# Fitting a helical minibinder to a RelE/StbE toxin

The starting design is a 65-residue minibinder that lays its third helix across the strands and flanking loops of its target, a bacterial RelE/StbE replicon stabilization toxin.

Starting design: SIFLRIREGVEALYLKHKGSLSAFKSAVKDLRAEIAKEVGPDDEDVNATFRMYYAYYSNKIKQAQ

Target: MTEAPAGWSVIIQEKEKRYLSRLPRKERERLLDAMLAMKSDPFAGDVARLKGSLEGWRLRVGRWRVLFMVDQEKKAVLIAGLGPRGDVYK

Here is the predicted structure of the unmutated complex.
Amino acid sequence: MTEAPAGWSVIIQEKEKRYLSRLPRKERERLLDAMLAMKSDPFAGDVARLKGSLEGWRLRVGRWRVLFMVDQEKKAVLIAGLGPRGDVYK
Amino acid sequence: SIFLRIREGVEALYLKHKGSLSAFKSAVKDLRAEIAKEVGPDDEDVNATFRMYYAYYSNKIKQAQ
């Protein structure tokens, strides 16, 4: 018998959804697949803590960066930014 | 620390302006400009920190509307 797995909700805001919709399909799918993996483990990929931030993280997906925050109490990942290196911090 | 100042500053601006996303956005922009005078406009960690807390609090404002 398998217990329901502990999982994370991943919140993608409307701004980030619009950004994704403008990307070529292969890039969009690659980013969405990486975010889907966060449902199982927010930190499985090429993840680093943002320097000086207690709550902020970045995930590298090829030339793309995904900024996110983790809410342990709610088991939620908030996608806070998407973009290529350098631009995601704007 | 500078990052604690940003976290607390953006939270305070949220509490002050939580009825208006545009007012909140403008206030965070002004705070970001103030911090940039201290550390420069291109500090990646500071910019990422602002983007993170702006995303968090702007989402709360939108959900309350």
């Amino acid at each position: 018998m398998t217990e329901a797995p502990a999982g994370w909700s991943v919140i993608i805001q409307e701004k980030e959804k619009r950004y994704l919709s403008r990307l070529p399909r292969k890039e969009r799918e690659r980013l969405l697949d990486a975010m889907l993996a966060m449902k199982s483990d927010p930190f499985a990929g090429d993840v680093a803590r943002l320097k000086g931030s207690l709550e902020g993280w970045r995930l590298r997906v090829g030339r793309w960066r995904v900024l996110f925050m983790v809410d342990q109490e709610k088991k939620a990942v908030l996608i806070a930014g998407l973009g290529p290196r350098g631009d995601v911090y704007k | 620390s500078i990052f604690l100042r940003i976290r607390e500053g953006v939270e305070a601006l949220y509490l002050k302006h939580k009825g208006s996303l545009s007012a909140f956005k403008s206030a965070v922009k002004d705070l970001r400009a103030e911090i940039a005078k201290e550390v420069g406009p291109d500090d990646e960690d500071v910019n990422a920190t602002f983007r993170m807390y702006y995303a968090y609090y702007s989402n709360k404002i939108k959900q309350a509307q």

On helix 3, binder Met52 and Ala55 face the strands, while Glu44, Asn47 and Ala48 gather around target Tyr89, a loop residue. Binder Phe3 and Arg32 add contacts from the first two helices. Every structure and outcome here is a computed view of the interface, not a laboratory measurement. Each step mutates the incumbent, the best design so far, and is judged against it.

## Helix 3 across the target's strands

Q: How does mutating threonine 49 to asparagine and tyrosine 56 to lysine look for binding?

A: Promising: predicted binding improves, and both mutations are kept. Binder Thr49 has no stable contact, whereas Asn49 hydrogen-bonds to the backbone of target Lys51. Binder Lys56 rests on target Met69, as the tyrosine does, and adds a salt bridge to target Glu55. Binder Met52 loses some packing. Either new polar link could explain the gain.

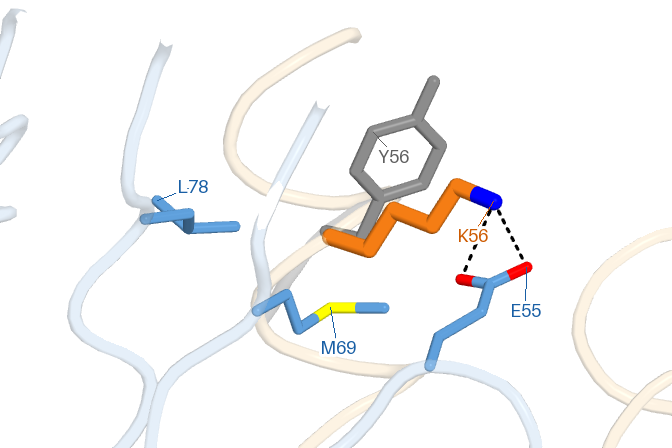
Tyrosine 56 to lysine, with the old side chain gray, the new one orange, and target Glu55, Met69 and Leu78 blue. Each close-up shows one of several predicted models, with close polar atoms joined by dashes; the discussion ignores those that don't recur across predictions.

Q: Is the interaction likely to be reinforced by mutating arginine 51 to alanine and lysine 60 to leucine?

A: No, it is predicted to stay about as it is, so the incumbent stands. Binder Arg51 forms a salt bridge with target Glu16 and hydrogen-bonds to the target's backbone, but sits near the like charge of target Lys15. Alanine merely touches target Tyr89, and binder position 60 stays out of steady contact. The arginine's costs may cancel its benefits.

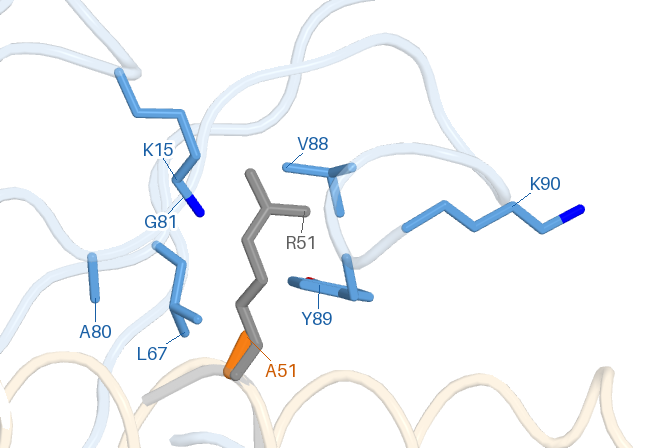
Arginine 51 to alanine, beside target Lys15, Leu67, Ala80 and Tyr89.

Q: Is this binder improved by mutating alanine 55 to isoleucine?

A: It appears not; modelled binding worsens. Isoleucine keeps alanine's contact with target Ala80 and reaches target Leu78, but binder Arg51 loses its hydrogen bond to the backbone of target Val88. The extra bulk may nudge the helix out of place.

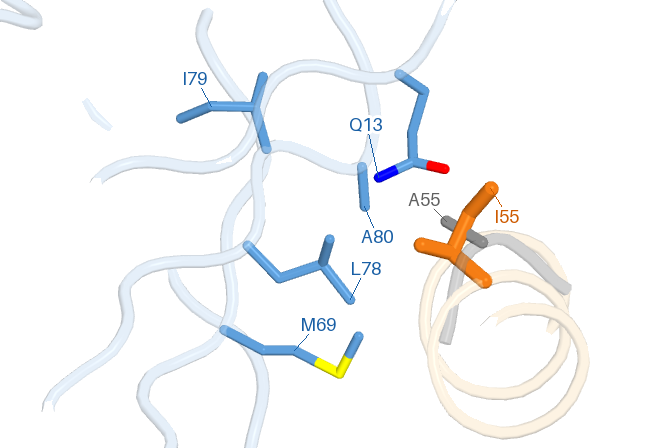
Alanine 55 to isoleucine, near target Leu78 and Ala80.

Q: Does mutating methionine 52 to valine weaken or strengthen association with the target?

A: It strengthens it greatly in the prediction, and Val52 joins the incumbent. Both side chains touch target Gly56 and Met69, but valine exchanges target Ser53 and Glu55 for the nonpolar Leu50 and Ala80. A compact, branched group seems to suit this hydrophobic patch better than a long, flexible one.

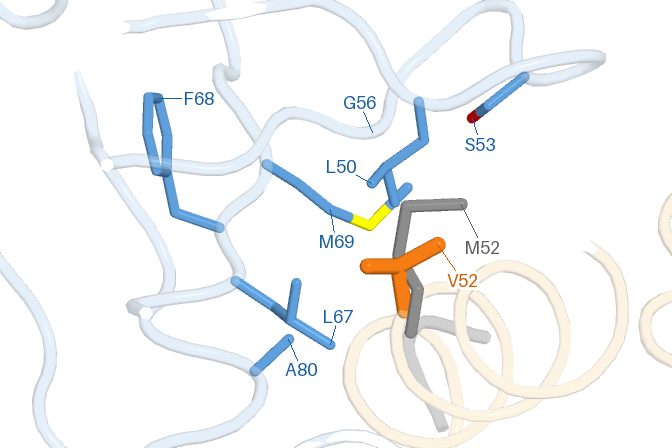
Methionine 52 to valine, among target Leu50, Gly56, Met69 and Ala80.

Q: Is the tyrosine 53 to serine variant a poorer binder than the incumbent?

A: No, it is computed to be roughly equivalent, and the tyrosine stays. Serine gives up the ring's contact with target Met69, while binder Arg7 gains a hydrogen bond to the backbone of target Gly52. Perhaps the ring contributes little, or the new bond compensates.

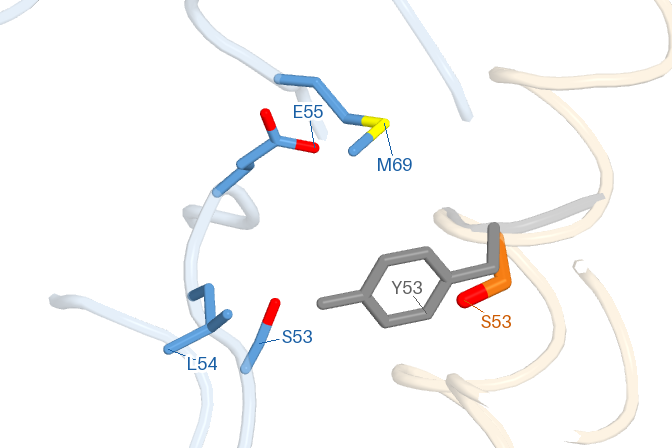
Tyrosine 53 to serine, with target Ser53, Leu54, Glu55 and Met69.

## Helix 3 beside the target's loops

Q: How does mutating aspartate 45 to glutamate and asparagine 47 to methionine look for binding?

A: Unremarkable, with predicted binding essentially unchanged, and neither is kept. Binder Glu45 still leans on target Lys51, adding a hydrogen bond to its backbone and a salt bridge to target Arg58. Binder Met47 lies against target Tyr89, as the asparagine does. New polar contacts can yield little, since they replace interactions with water.

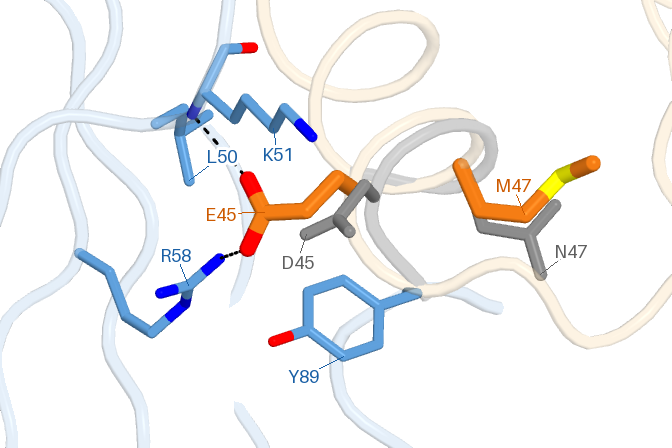
Aspartate 45 to glutamate and asparagine 47 to methionine, with target Lys51, Arg58 and Tyr89.

Q: Is the interaction likely to be reinforced by mutating asparagine 49 to aspartate and tyrosine 53 to asparagine?

A: No, it is expected to be severely undermined. Binder position 49 trades its hydrogen bond to the backbone of target Lys51 for one to target Ser53. Binder position 53 lets go of target Met69, and binder Val52 of target Leu50. A new bond from binder Lys62 to target Gln13 does not rescue the pair, and either mutation could be responsible.

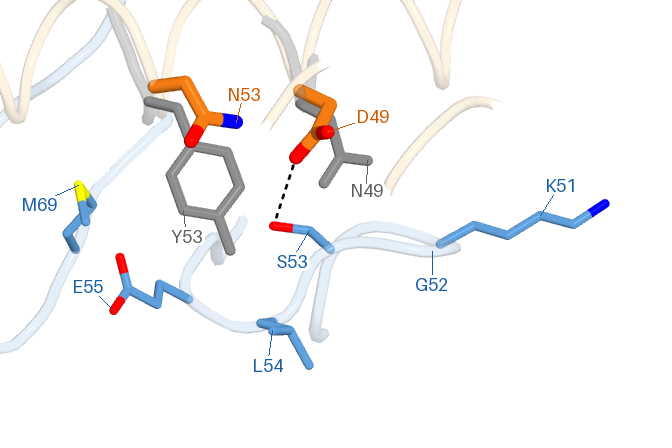
Asparagine 49 to aspartate and tyrosine 53 to asparagine, with target Lys51, Ser53 and Met69.

Q: Is this binder improved by mutating tyrosine 53 to phenylalanine?

A: It appears not; predicted binding worsens. The ring keeps target Met69 and also meets target Glu55, while binder Asn49 gains a hydrogen bond to target Ser53. The hydroxyl shared by tyrosine and the tolerated serine may matter, but these contacts do not explain the loss.

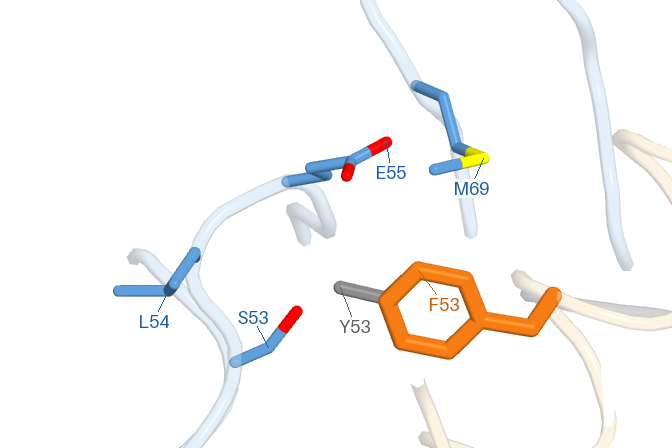
Tyrosine 53 to phenylalanine, near target Ser53, Glu55 and Met69.

Q: Does mutating alanine 48 to valine weaken or strengthen the association?

A: It weakens it in the model. Binder Ala48 nestles against target Leu50 and Tyr89. Valine keeps both and adds target Leu67, and binder Asp45 gains a salt bridge to target Lys51. A loss despite added contacts suggests that space here is tight.

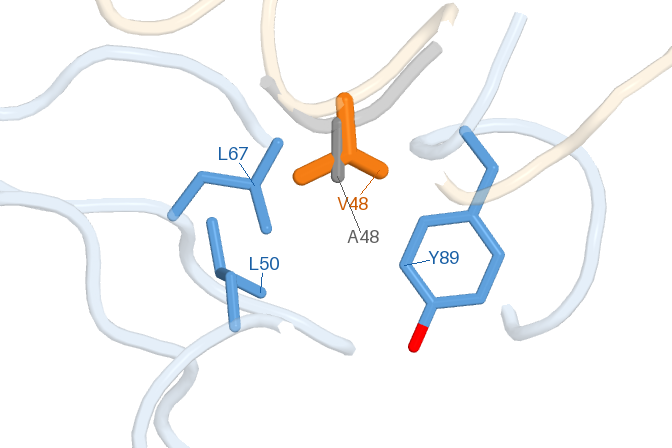
Alanine 48 to valine, among target Leu50, Leu67 and Tyr89.

Q: Does mutating glutamate 44 to tryptophan and alanine 48 to tyrosine give a poorer binder than the incumbent?

A: Yes, a far poorer one by prediction. Binder position 44 leaves target Tyr89 for Arg85, binder Tyr48 extends to target Leu67, and binder Tyr53 loses target Met69. Crowding at position 48 is plausible, though the tryptophan may share the blame.

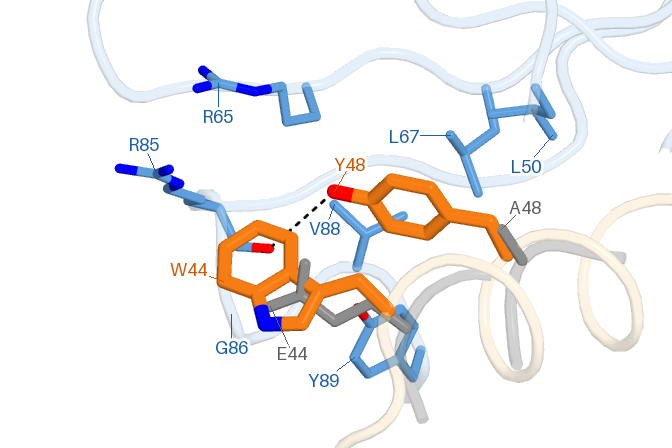
Glutamate 44 to tryptophan and alanine 48 to tyrosine, with target Leu50, Leu67, Arg85 and Tyr89.

Q: How does mutating alanine 48 to tryptophan look for binding?

A: Very poor; computed binding deteriorates sharply. The large ring touches target Leu50, Arg65 and Leu67 but loses alanine's contact with target Tyr89. This single mutation supports the idea that the helix needs a small residue here to sit close.

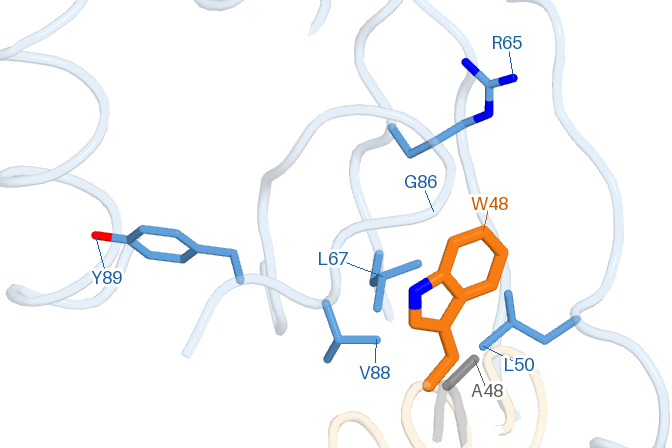
Alanine 48 to tryptophan, with target Leu50, Arg65, Leu67 and Tyr89.

## Around target Tyr89

Q: Is the interaction likely to be reinforced by mutating arginine 51 to isoleucine?

A: Yes, it is predicted to be strongly reinforced, and Ile51 enters the incumbent. Arginine's polar links give way to snug contact with target Leu67, Ala80 and Tyr89, and binder Asn47 gains a hydrogen bond to that tyrosine's backbone. The alanine variant also removes the charge near target Lys15, without benefit, so hydrophobic filling probably makes the difference.

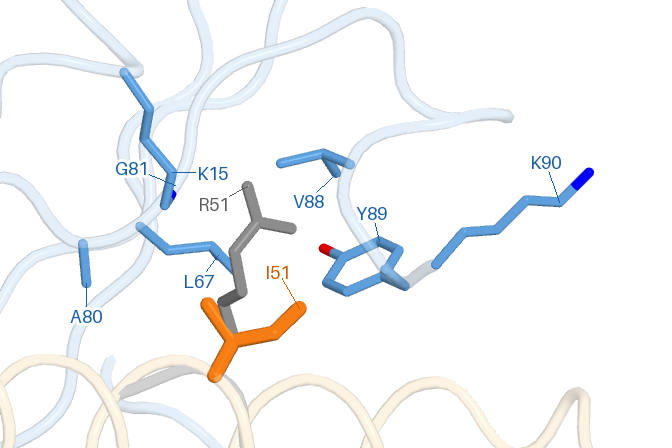
Arginine 51 to isoleucine, among target Lys15, Leu67, Ala80 and Tyr89.

Q: Is this binder improved by mutating arginine 32 to valine and aspartate 45 to glycine?

A: It appears not; predicted binding is far worse. In the incumbent, binder Arg32 reaches from helix 2 to hydrogen-bond with the backbone of target Tyr89, and binder Asp45 rests on target Lys51. The variant cannot be placed reliably, so its contacts are unknown. Losing those links could hurt, as could glycine's tendency to loosen helices.

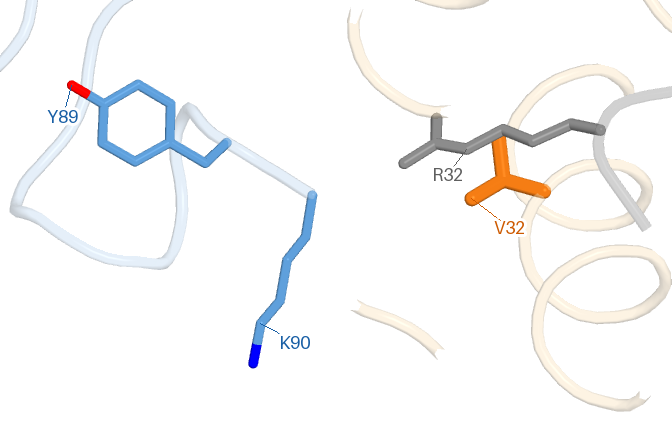
Arginine 32 to valine, with target Tyr89 and Lys90.

Q: Does mutating serine 26 to arginine and asparagine 47 to phenylalanine weaken or strengthen the association?

A: It greatly weakens the modelled association. Binder Ser26, on helix 2, has no lasting target contact, whereas binder Asn47 both touches target Tyr89 and bonds to its backbone. No dependable bound arrangement emerges, and this step cannot separate the mutations.

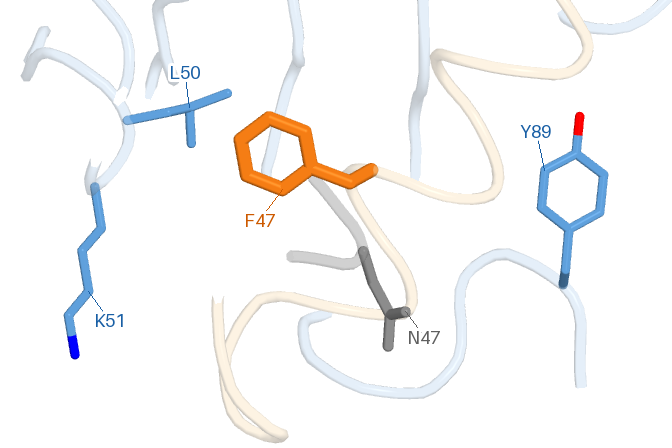
Asparagine 47 to phenylalanine, with target Leu50, Lys51 and Tyr89.

Q: Is the variant with only asparagine 47 to phenylalanine a poorer binder than the incumbent?

A: Yes, it is predicted to be much poorer, so this mutation does harm without Arg26. Its placement is again uncertain. Phenylalanine lacks an amide to bond with the backbone of target Tyr89, but methionine also lacks one and is tolerated in an earlier pair, so the rigid ring's bulk may matter too.

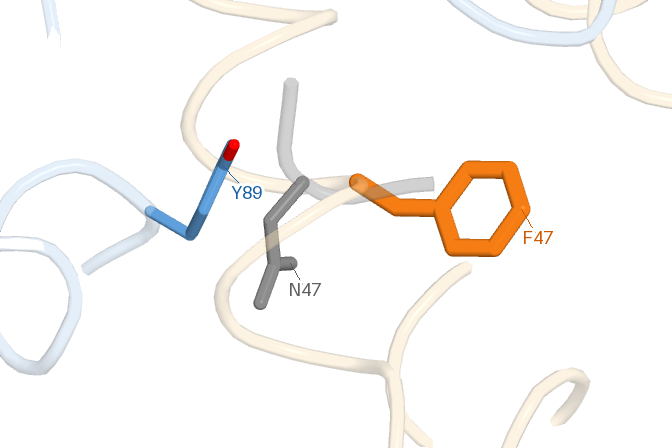
Asparagine 47 to phenylalanine beside target Tyr89, with the variant overlaid on the earlier design's pose.

## Around target Met69 and Ala80

Q: How does mutating valine 52 back to methionine look for binding?

A: Poor; predicted binding deteriorates. Methionine keeps target Met69 but leaves target Leu50 and Ala80 for Ser53 and Gly56. Binder Arg7 and Tyr53 also lose their holds on target Leu54. The preference for valine thus persists with binder Ile51 next door.

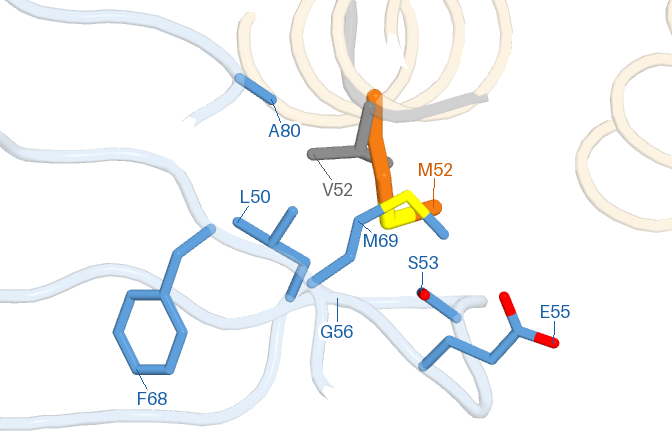
Valine 52 to methionine, among target Leu50, Ser53, Met69 and Ala80.

Q: Is the interaction likely to be reinforced by mutating alanine 55 to leucine?

A: No, it is expected to be badly undermined. Leucine adds target Gln13, Met69 and Leu78 to alanine's contact with Ala80. Meanwhile binder Val52, Tyr53 and Asn59 lose target Ala80, Met69 and Leu78, respectively. As with isoleucine, a larger side chain seems to gain contacts at its neighbors' expense.

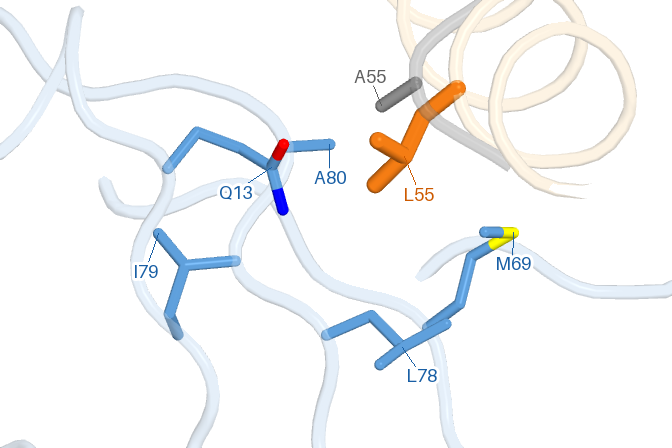
Alanine 55 to leucine, with target Gln13, Met69, Leu78 and Ala80.

## The whole interface

The best design carries threonine 49 to asparagine, arginine 51 to isoleucine, methionine 52 to valine and tyrosine 56 to lysine. It is predicted to bind far better than the start, with a confidently modelled interface.

Best design: SIFLRIREGVEALYLKHKGSLSAFKSAVKDLRAEIAKEVGPDDEDVNANFIVYYAKYSNKIKQAQ

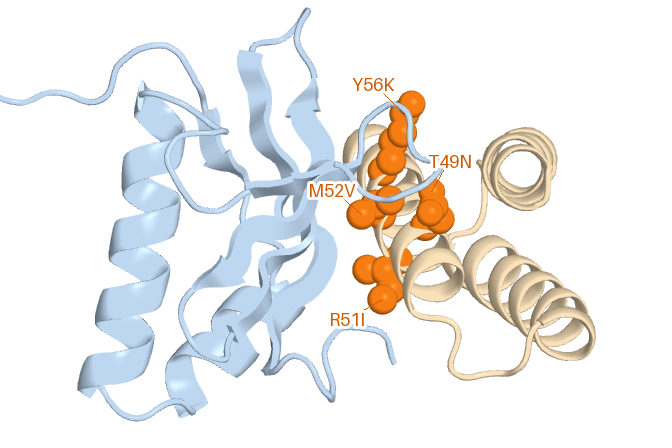
The final complex, with the target pale blue, the binder pale orange and side chains that differ from the start as orange spheres.

The predictions favor a helix with branched hydrophobic residues at its center: binder Ile51 and Val52 cover target Leu50, Leu67, Met69, Ala80 and Tyr89. On either side they favor alanine at binder positions 48 and 55, where every larger residue tried fares worse.

Around this core they favor polar side chains. Binder Arg32 and Asn47 bond to the backbone of target Tyr89, and binder Tyr53 to target Ser53 and Leu54, although serine serves about as well there in an earlier design. Binder Asn49 and Lys56, favored as a pair, engage the backbone of target Lys51 and the charge of target Glu55.

The predictions argue against phenylalanine at binder position 47 or 53, and against pairing Val32 with Gly45 or Asp49 with Asn53. They reward a close-fitting helix more than bulk added for the sake of extra contacts.